# Reading the interface of a minibinder for AllS

The target, the HTH-type transcriptional activator AllS from Pseudomonadota: MASWEGMQEFTAVADCGSFTRAARRLGISIAQVSRQVGQLEERLGARLLYRTTRQLSLTEAGELYLAHCRQLLESLADASRRCRNCRLRRRDN

The starting binder, 92 residues long: SEEELEALEEEREALIAKLKAKLGKFLQIFVKLVKEYAKLSKGMSPEERKKERQSILEARAKEVAKDKKLAALIEAVEEAEEAVEEAEEELQ

This is the structural model for those sequences.
Amino acid sequence: MASWEGMQEFTAVADCGSFTRAARRLGISIAQVSRQVGQLEERLGARLLYRTTRQLSLTEAGELYLAHCRQLLESLADASRRCRNCRLRRRDN
Amino acid sequence: SEEELEALEEEREALIAKLKAKLGKFLQIFVKLVKEYAKLSKGMSPEERKKERQSILEARAKEVAKDKKLAALIEAVEEAEEAVEEAEEELQ
Repeated sequence: MASWEGMQEFTAVADCGSFTRAARRLGISIAQVSRQVGQLEERLGARLLYRTTRQLSLTEAGELYLAHCRQLLESLADASRRCRNCRLRRRDN
Repeated sequence: SEEELEALEEEREALIAKLKAKLGKFLQIFVKLVKEYAKLSKGMSPEERKKERQSILEARAKEVAKDKKLAALIEAVEEAEEAVEEAEEELQ
């Protein structure tokens, strides 16, 4: 759905602390990551990232949005992780 | 059988798609909350703003936890994941 567009890109940028590393992790161009994040910010009516420094940092809106995205994504990951944890029992997957 | 595993994987993926759609609705509602937070937080100290963000997230987690259709989808996905895992183990 439209509400998910840009969420993966934004989350990856926040996780990696870098547009370059996020693009590499997602297998897409840096330009596409930047465009998707910008489109998400436009839909929210709020900046999620400060882009004026070398070090990437989140705005307060960015922190709020990221935390909620992680809550939702964790629901999906918990279902898969729970099954994998039962099978693997070991710390690595 | 490999045919059984493939059918279980298809069911798992269909359920995951339904789960994603349901979670997307919560994310869509949250867009409005982000906008409201930006307005309401003006004039607050940094510590007050942090508390407000935590309060918003706690309230949203509660609303997510109360959704019985979401809970049923999570359970269904968990069951489908277990079925796939069991079928994979039988093929090894």

The site is mostly helical. It includes the target's hydrophobic W4, M7, L44, L64, Y65, L72 and L76, along with polar residues such as E60, H68 and R82. Every structure and every effect on binding described here comes from computation, with no experiment behind it.

Each round mutates the incumbent, the best binder so far, and is judged against it.

## Round 1

Problem: What does L33Q, in helix 1, do to the starting binder?

Solution: Predicted binding is unchanged. Neither side chain holds a lasting contact with the target, which probably explains the tolerance, although binder K20 and V77 lose contacts elsewhere. The starting design stays.

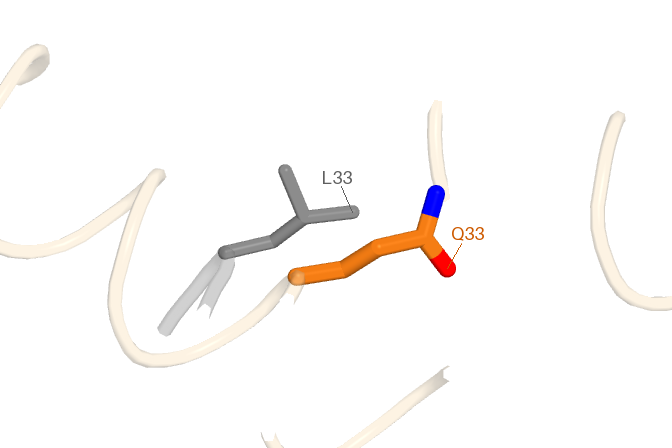
L33Q, with no target residue near enough to draw; close-ups show old side chains in gray, new ones in orange and target residues in blue. Only one of the repeated predictions is pictured each time, with dashes for its possible hydrogen bonds; the text counts only contacts that most of the models share.

## Round 2

Problem: How does F30A, in helix 1, fare?

Solution: The variant is predicted to bind more tightly and becomes the incumbent. Phenylalanine lies against target L64, Y65 and H68, whereas alanine reaches only H68. Binder V34, however, gains contact with target Y65, suggesting that removing the ring lets the helix settle more snugly.

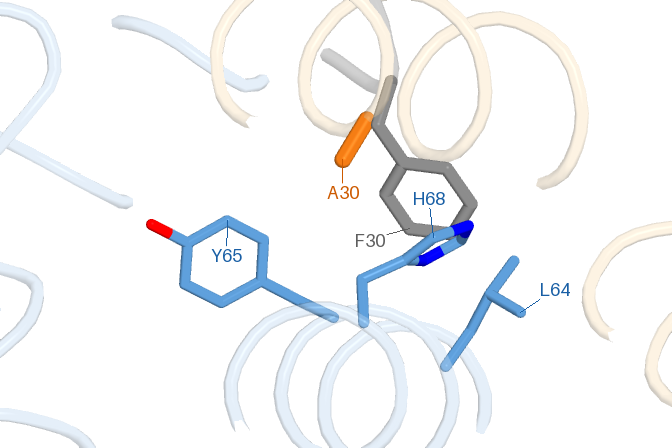
F30A with target L64, Y65 and H68.

## Round 3

Problem: What follows from G24A+A61N, in helices 1 and 2?

Solution: The pair is predicted to be tolerated, and the incumbent stands. The glycine's backbone hydrogen bond to target S3 gives way to faint alanine contacts with M1 and W4, and binder Q28 leaves S3. Binder residue 61 only grazes target Q71 in either form.

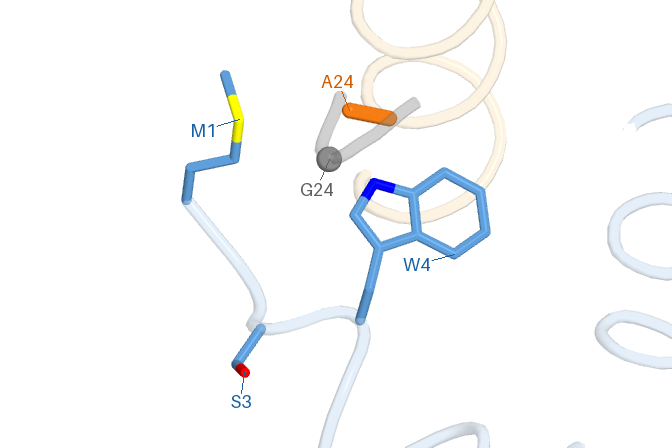
G24A with target M1, S3 and W4.

## Round 4

Problem: What is the effect of K20Y, in helix 1?

Solution: It scores below the incumbent and is dropped. Tyrosine keeps the backbone hydrogen bond to target W4 and adds side-chain contact with W4 and L76. These apparent gains leave the decline unexplained.

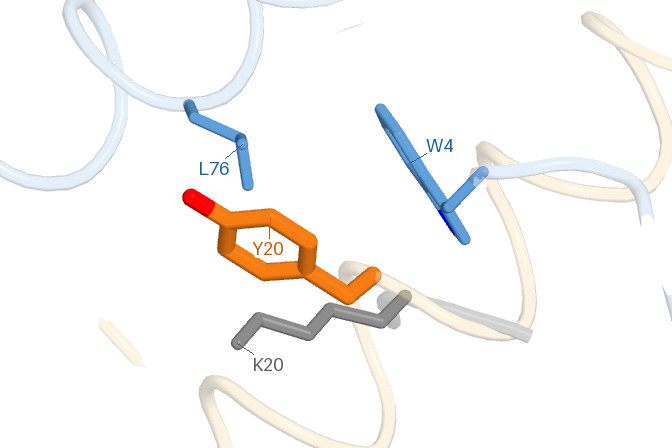
K20Y with target W4 and L76.

## Round 5

Problem: How does E82D, in helix 3, compare?

Solution: Predicted binding is unchanged, so the incumbent remains. Glutamate merely brushes target C83, and the shorter aspartate makes no persistent contact. There appears to be little to lose here.

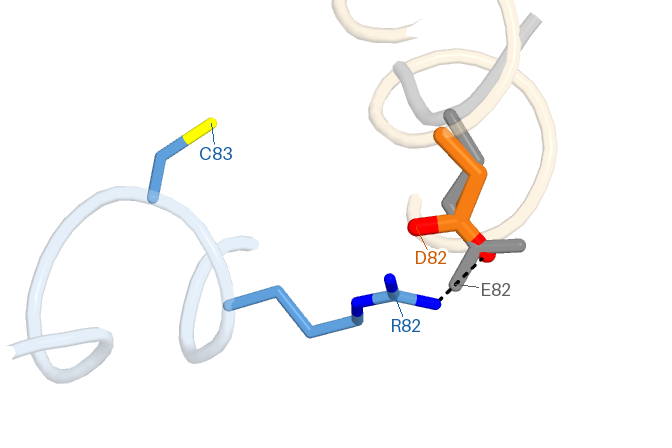
E82D with target R82 and C83.

## Round 6

Problem: What comes of E81N+E85R, both in helix 3?

Solution: The predicted effect is neutral, and neither mutation is kept. Binder residue 81 trades a faint touch on target S80 for a hydrogen bond to the A79 backbone and contact with R82. Binder residue 85 gives up its salt bridge to target R87 and sits against the like-charged R84. Binder R12 and K20 also gain contacts, so gains and losses may cancel.

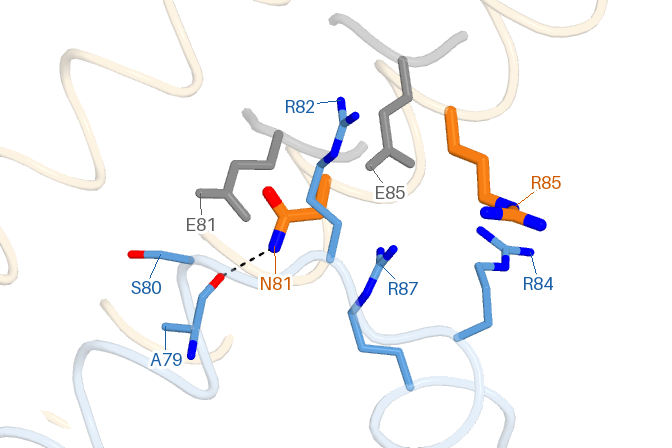
E81N+E85R with target A79, S80, R82, R84 and R87.

## Round 7

Problem: What does E85A, in helix 3, do?

Solution: It scores level with the incumbent, which stays. The salt bridge to target R87 disappears, as does binder I74's contact with target A79. Together with round 6, this suggests that the bridge is worth little, as is common for charge pairs exposed to water.

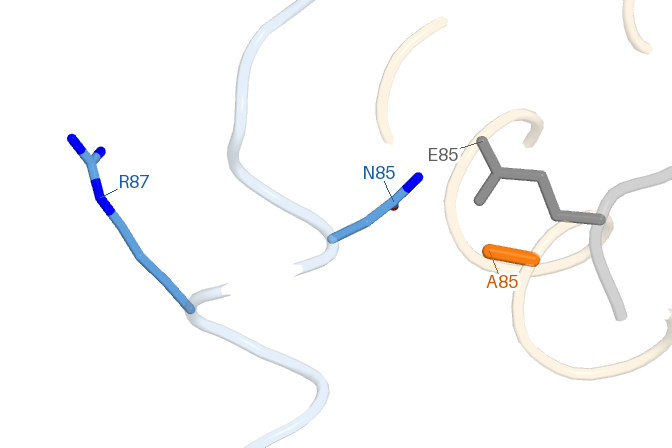
E85A with target N85 and R87.

## Round 8

Problem: How does L19Y+R53M, in helices 1 and 2, fare?

Solution: Predicted binding is sharply reduced, and the pair is discarded. In the incumbent, L19 rests on target L76, while R53 lies along E60 and L64 and forms salt bridges with E60 and E63. The variant cannot be placed reliably, so its contacts are unknown. Added bulk at 19, lost charge at 53, or both could be responsible.

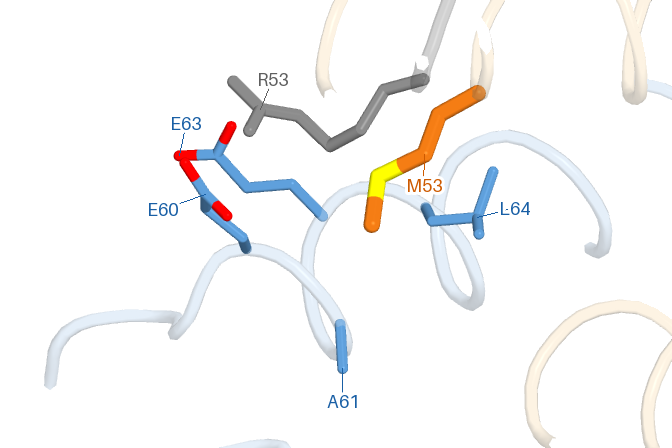
R53M with target E60, A61, E63 and L64.

## Round 9

Problem: What follows from Q28E, in helix 1?

Solution: The mutation is predicted to be tolerated but is not adopted. Glutamine and glutamate are similar in shape and both touch target S3, so this contact seems indifferent to the added charge.

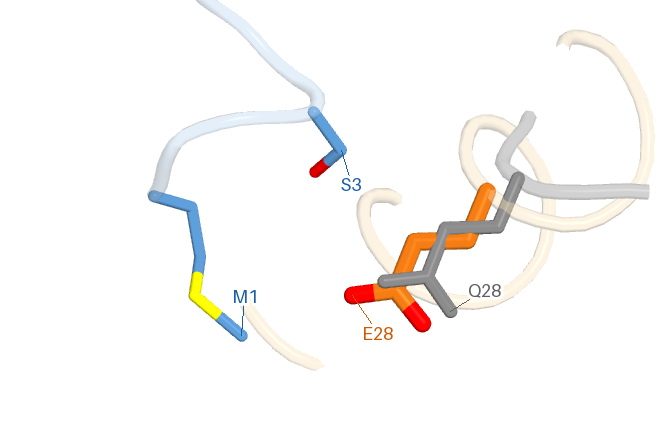
Q28E with target M1 and S3.

## Round 10

Problem: What is the effect of R60F, in helix 2?

Solution: Predicted binding is improved, and F60 joins A30 in the incumbent. Arginine contacts only target H68, while phenylalanine spreads across H68, Q71 and L72. A flat, nonpolar ring plausibly covers this histidine and leucine surface better than a flexible, charged chain.

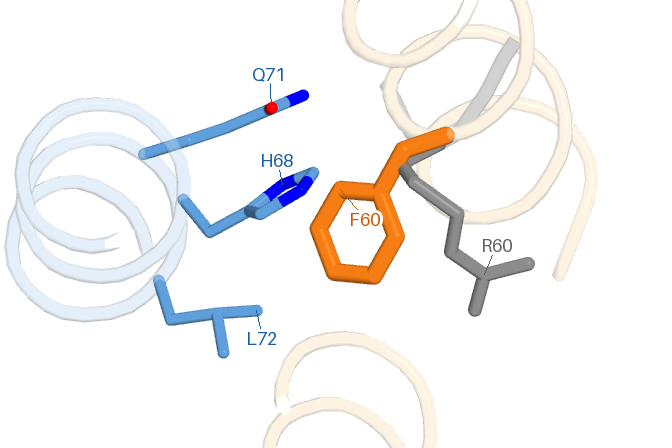
R60F with target H68, Q71 and L72.

## Round 11

Problem: How does V34I, in helix 1, compare?

Solution: The variant is predicted to bind more weakly, so valine stays. Isoleucine retains valine's contacts with target L44, A61, L64 and Y65 and adds H68. Binder K35 and L57 gain hydrogen bonds, but K20, R49 and I56 lose contact with target L76, E60 and L64, respectively. The extra carbon may overfill a snug space and shift the binder.

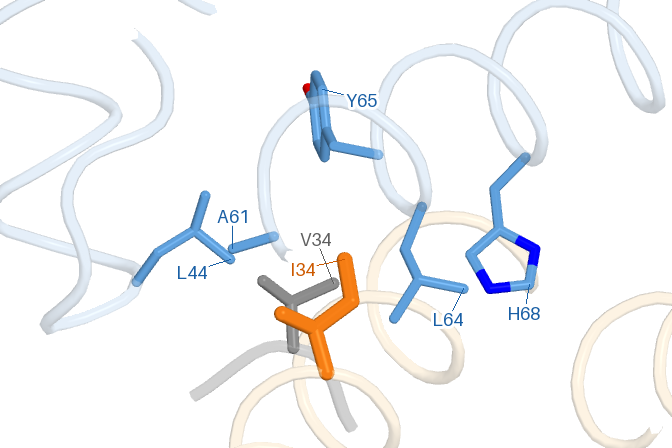
V34I with target L44, A61, L64, Y65 and H68.

## Round 12

Problem: What comes of L23N+L27Q, both in helix 1?

Solution: The predicted effect is strongly negative, and both leucines are retained. Binder L23 normally covers target W4 and L76, and L27 nestles among S3, W4, M7, Y65 and L72. The variant has no trustworthy modelled position. Burying polar amides in this greasy patch is probably costly, though the two mutations cannot be judged separately.

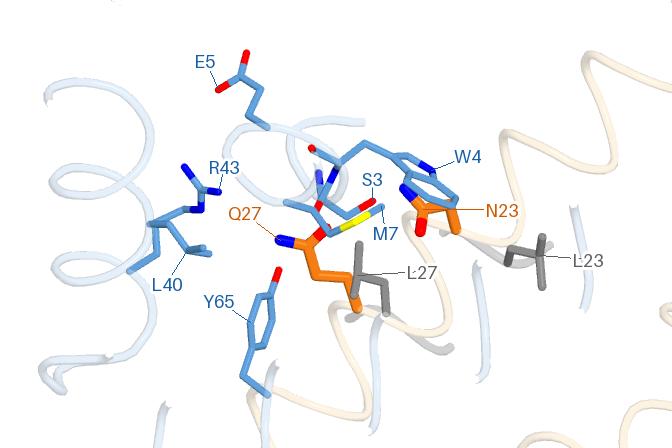
L23N+L27Q laid onto the earlier design's pose, with target S3, W4, E5, M7, L40, R43 and Y65.

## Round 13

Problem: What does R53H, in helix 2, do?

Solution: It scores far below the incumbent and is set aside. Histidine still touches target L64 and hydrogen bonds to its backbone, but the salt bridges to E60 and E63 vanish, and binder R49 no longer lies against E60. This acidic patch seems to need a long, positive side chain, which also fits round 8.

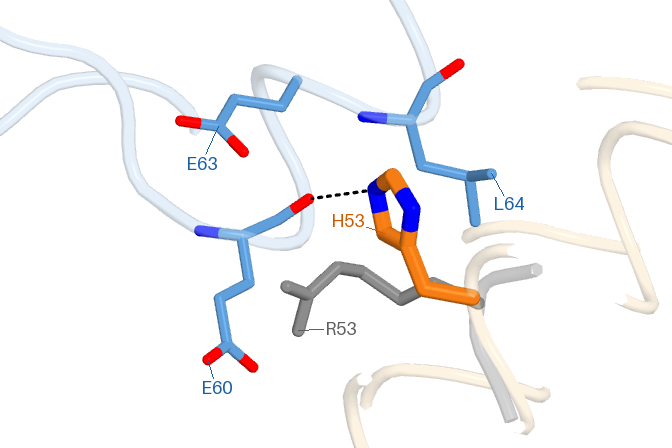
R53H with target E60, E63 and L64.

## Round 14

Problem: How does L19M+I74F, in helices 1 and 3, fare?

Solution: Predicted binding is reduced, and the incumbent holds. Methionine only skims target L76, where leucine sits firmly. Phenylalanine keeps isoleucine's contact with target A79 and also reaches L76. Binder K20 shifts from L76 to W4, and binder V77 and E78 leave A79. The ring may be displacing its neighbours, but either mutation could cause the decline.

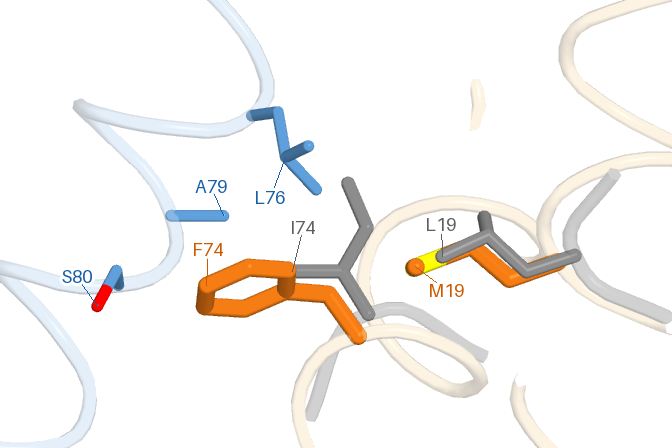
L19M+I74F with target L76, A79 and S80, the old binder laid onto the new pose.

## Round 15

Problem: What follows from A30F, in helix 1?

Solution: The reversal is predicted to be severely damaging, so A30 stays. Alanine touches target H68, whereas the phenylalanine variant yields no dependable arrangement of the complex. This supports round 2's preference for a small residue. Binder F60 now also occupies H68, so crowding may be worse than in the starting design.

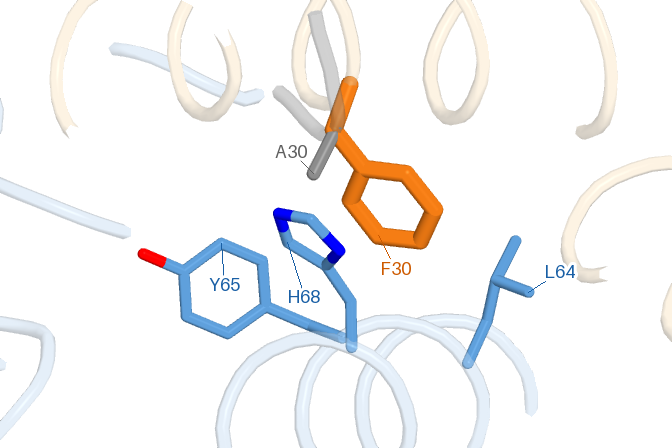
A30F with target L64, Y65 and H68.

## Round 16

Problem: What is the effect of F60D, in helix 2?

Solution: The variant is predicted to bind much more weakly and is dropped. Aspartate stays against target H68 and hydrogen bonds to H68 and Q71, but no longer reaches L72. Since phenylalanine outperforms both arginine and aspartate, nonpolar coverage appears more valuable here than polar bonding.

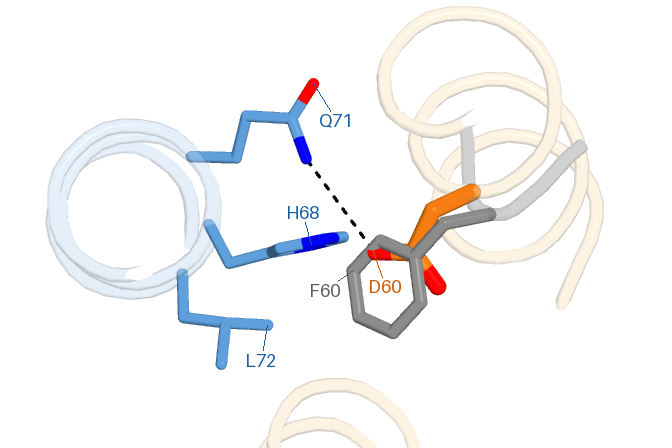
F60D with target H68, Q71 and L72.

## Round 17

Problem: How does Y37D, in helix 1, compare?

Solution: Predicted binding is greatly reduced, and Y37 is kept. Tyrosine lies against target E60 and L64 and hydrogen bonds to E60, while aspartate keeps only L64. Binder R49 and I56 also lose contacts with this patch, and gains near target W4 and L72 do not compensate. A short acid probably both misses E60 and repels it.

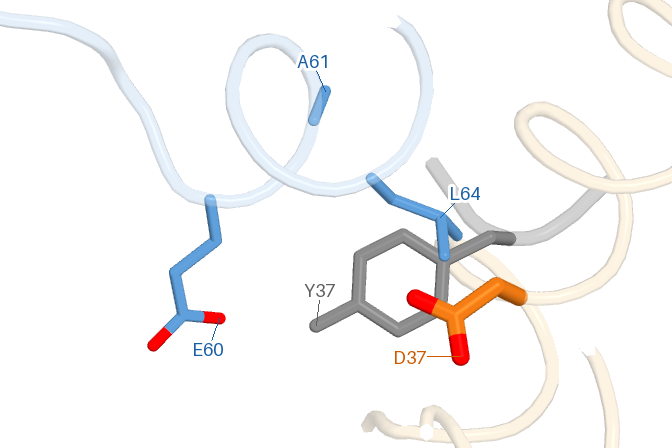
Y37D with target E60, A61 and L64.

## Round 18

Problem: What comes of I74K+E78Q, both in helix 3?

Solution: The pair is predicted to be advantageous and enters the incumbent. Both positions keep contact with target A79, lysine adds a hydrogen bond to S75, and binder K20 gains contact with target M1. The new bond may help, as may a more positive charge near target D78, but neither mutation can be credited alone.

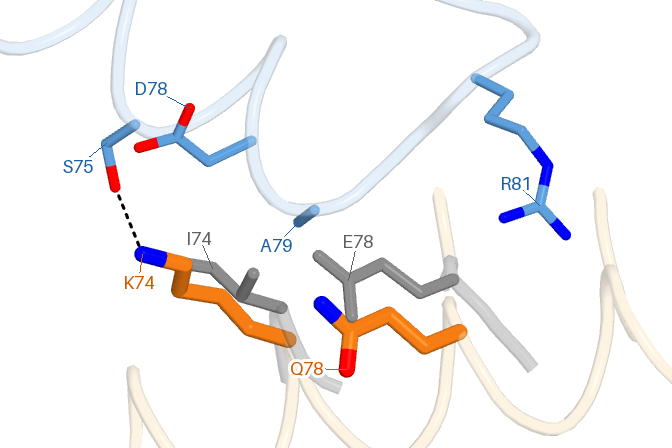
I74K+E78Q with target S75, D78, A79 and R81.

## Round 19

Problem: What does R12Q, in helix 1, do?

Solution: Predicted binding is unchanged, so R12 remains. Arginine lies against the like-charged target R82, whereas glutamine hydrogen bonds to it, and binder E81 gains contact with target R81. The contacts do not explain why this seemingly favorable exchange brings no benefit.

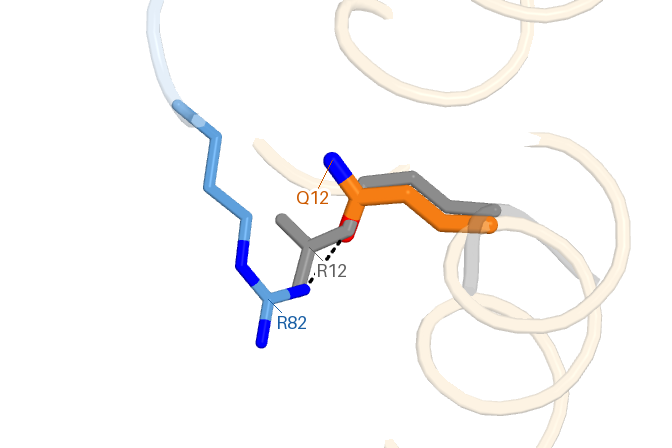
R12Q with target R82.

## The final design

The best design overall carries F30A+R60F+I74K+E78Q. It scores far above the starting binder, and its modelled interface is confident.

Its sequence: SEEELEALEEEREALIAKLKAKLGKFLQIAVKLVKEYAKLSKGMSPEERKKERQSILEAFAKEVAKDKKLAALKEAVQEAEEAVEEAEEELQ

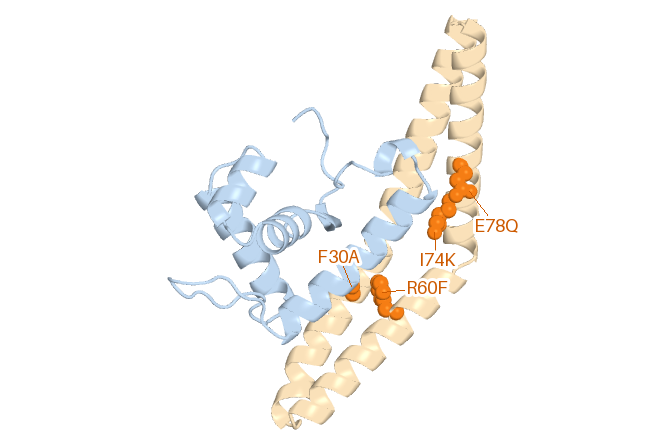
The final complex, with the target pale blue, the binder pale orange and side chains that differ from the start as orange spheres.

## What AllS wants from a binder

The predictions favor a closely fitted hydrophobic core. Binder L19, L23 and L27 cover the patch formed by target W4, M7, Y65, L72 and L76, although the evidence for these leucines comes only from paired mutations. Binder position 30 does best with a small alanine, position 34 with valine rather than isoleucine, and position 60 with an aromatic ring over target H68 and L72.

Beside this core, the predictions favor a long, positive R53 and a hydrogen-bonding Y37 facing target E60 and L64. Binder K74 and Q78 are favored as a pair near target S75 and A79. Binder positions 12, 28, 33, 82 and 85 tolerate the substitutions tried, with no predicted gain.

The changes to avoid, by these predictions, are extra bulk at binder positions 30 and 34, tyrosine at 20, polar residues at 23 and 27 together, aspartate at 37 or 60, and loss of the arginine at 53. An added contact is not enough by itself, since several variants gain one and still score below the incumbent.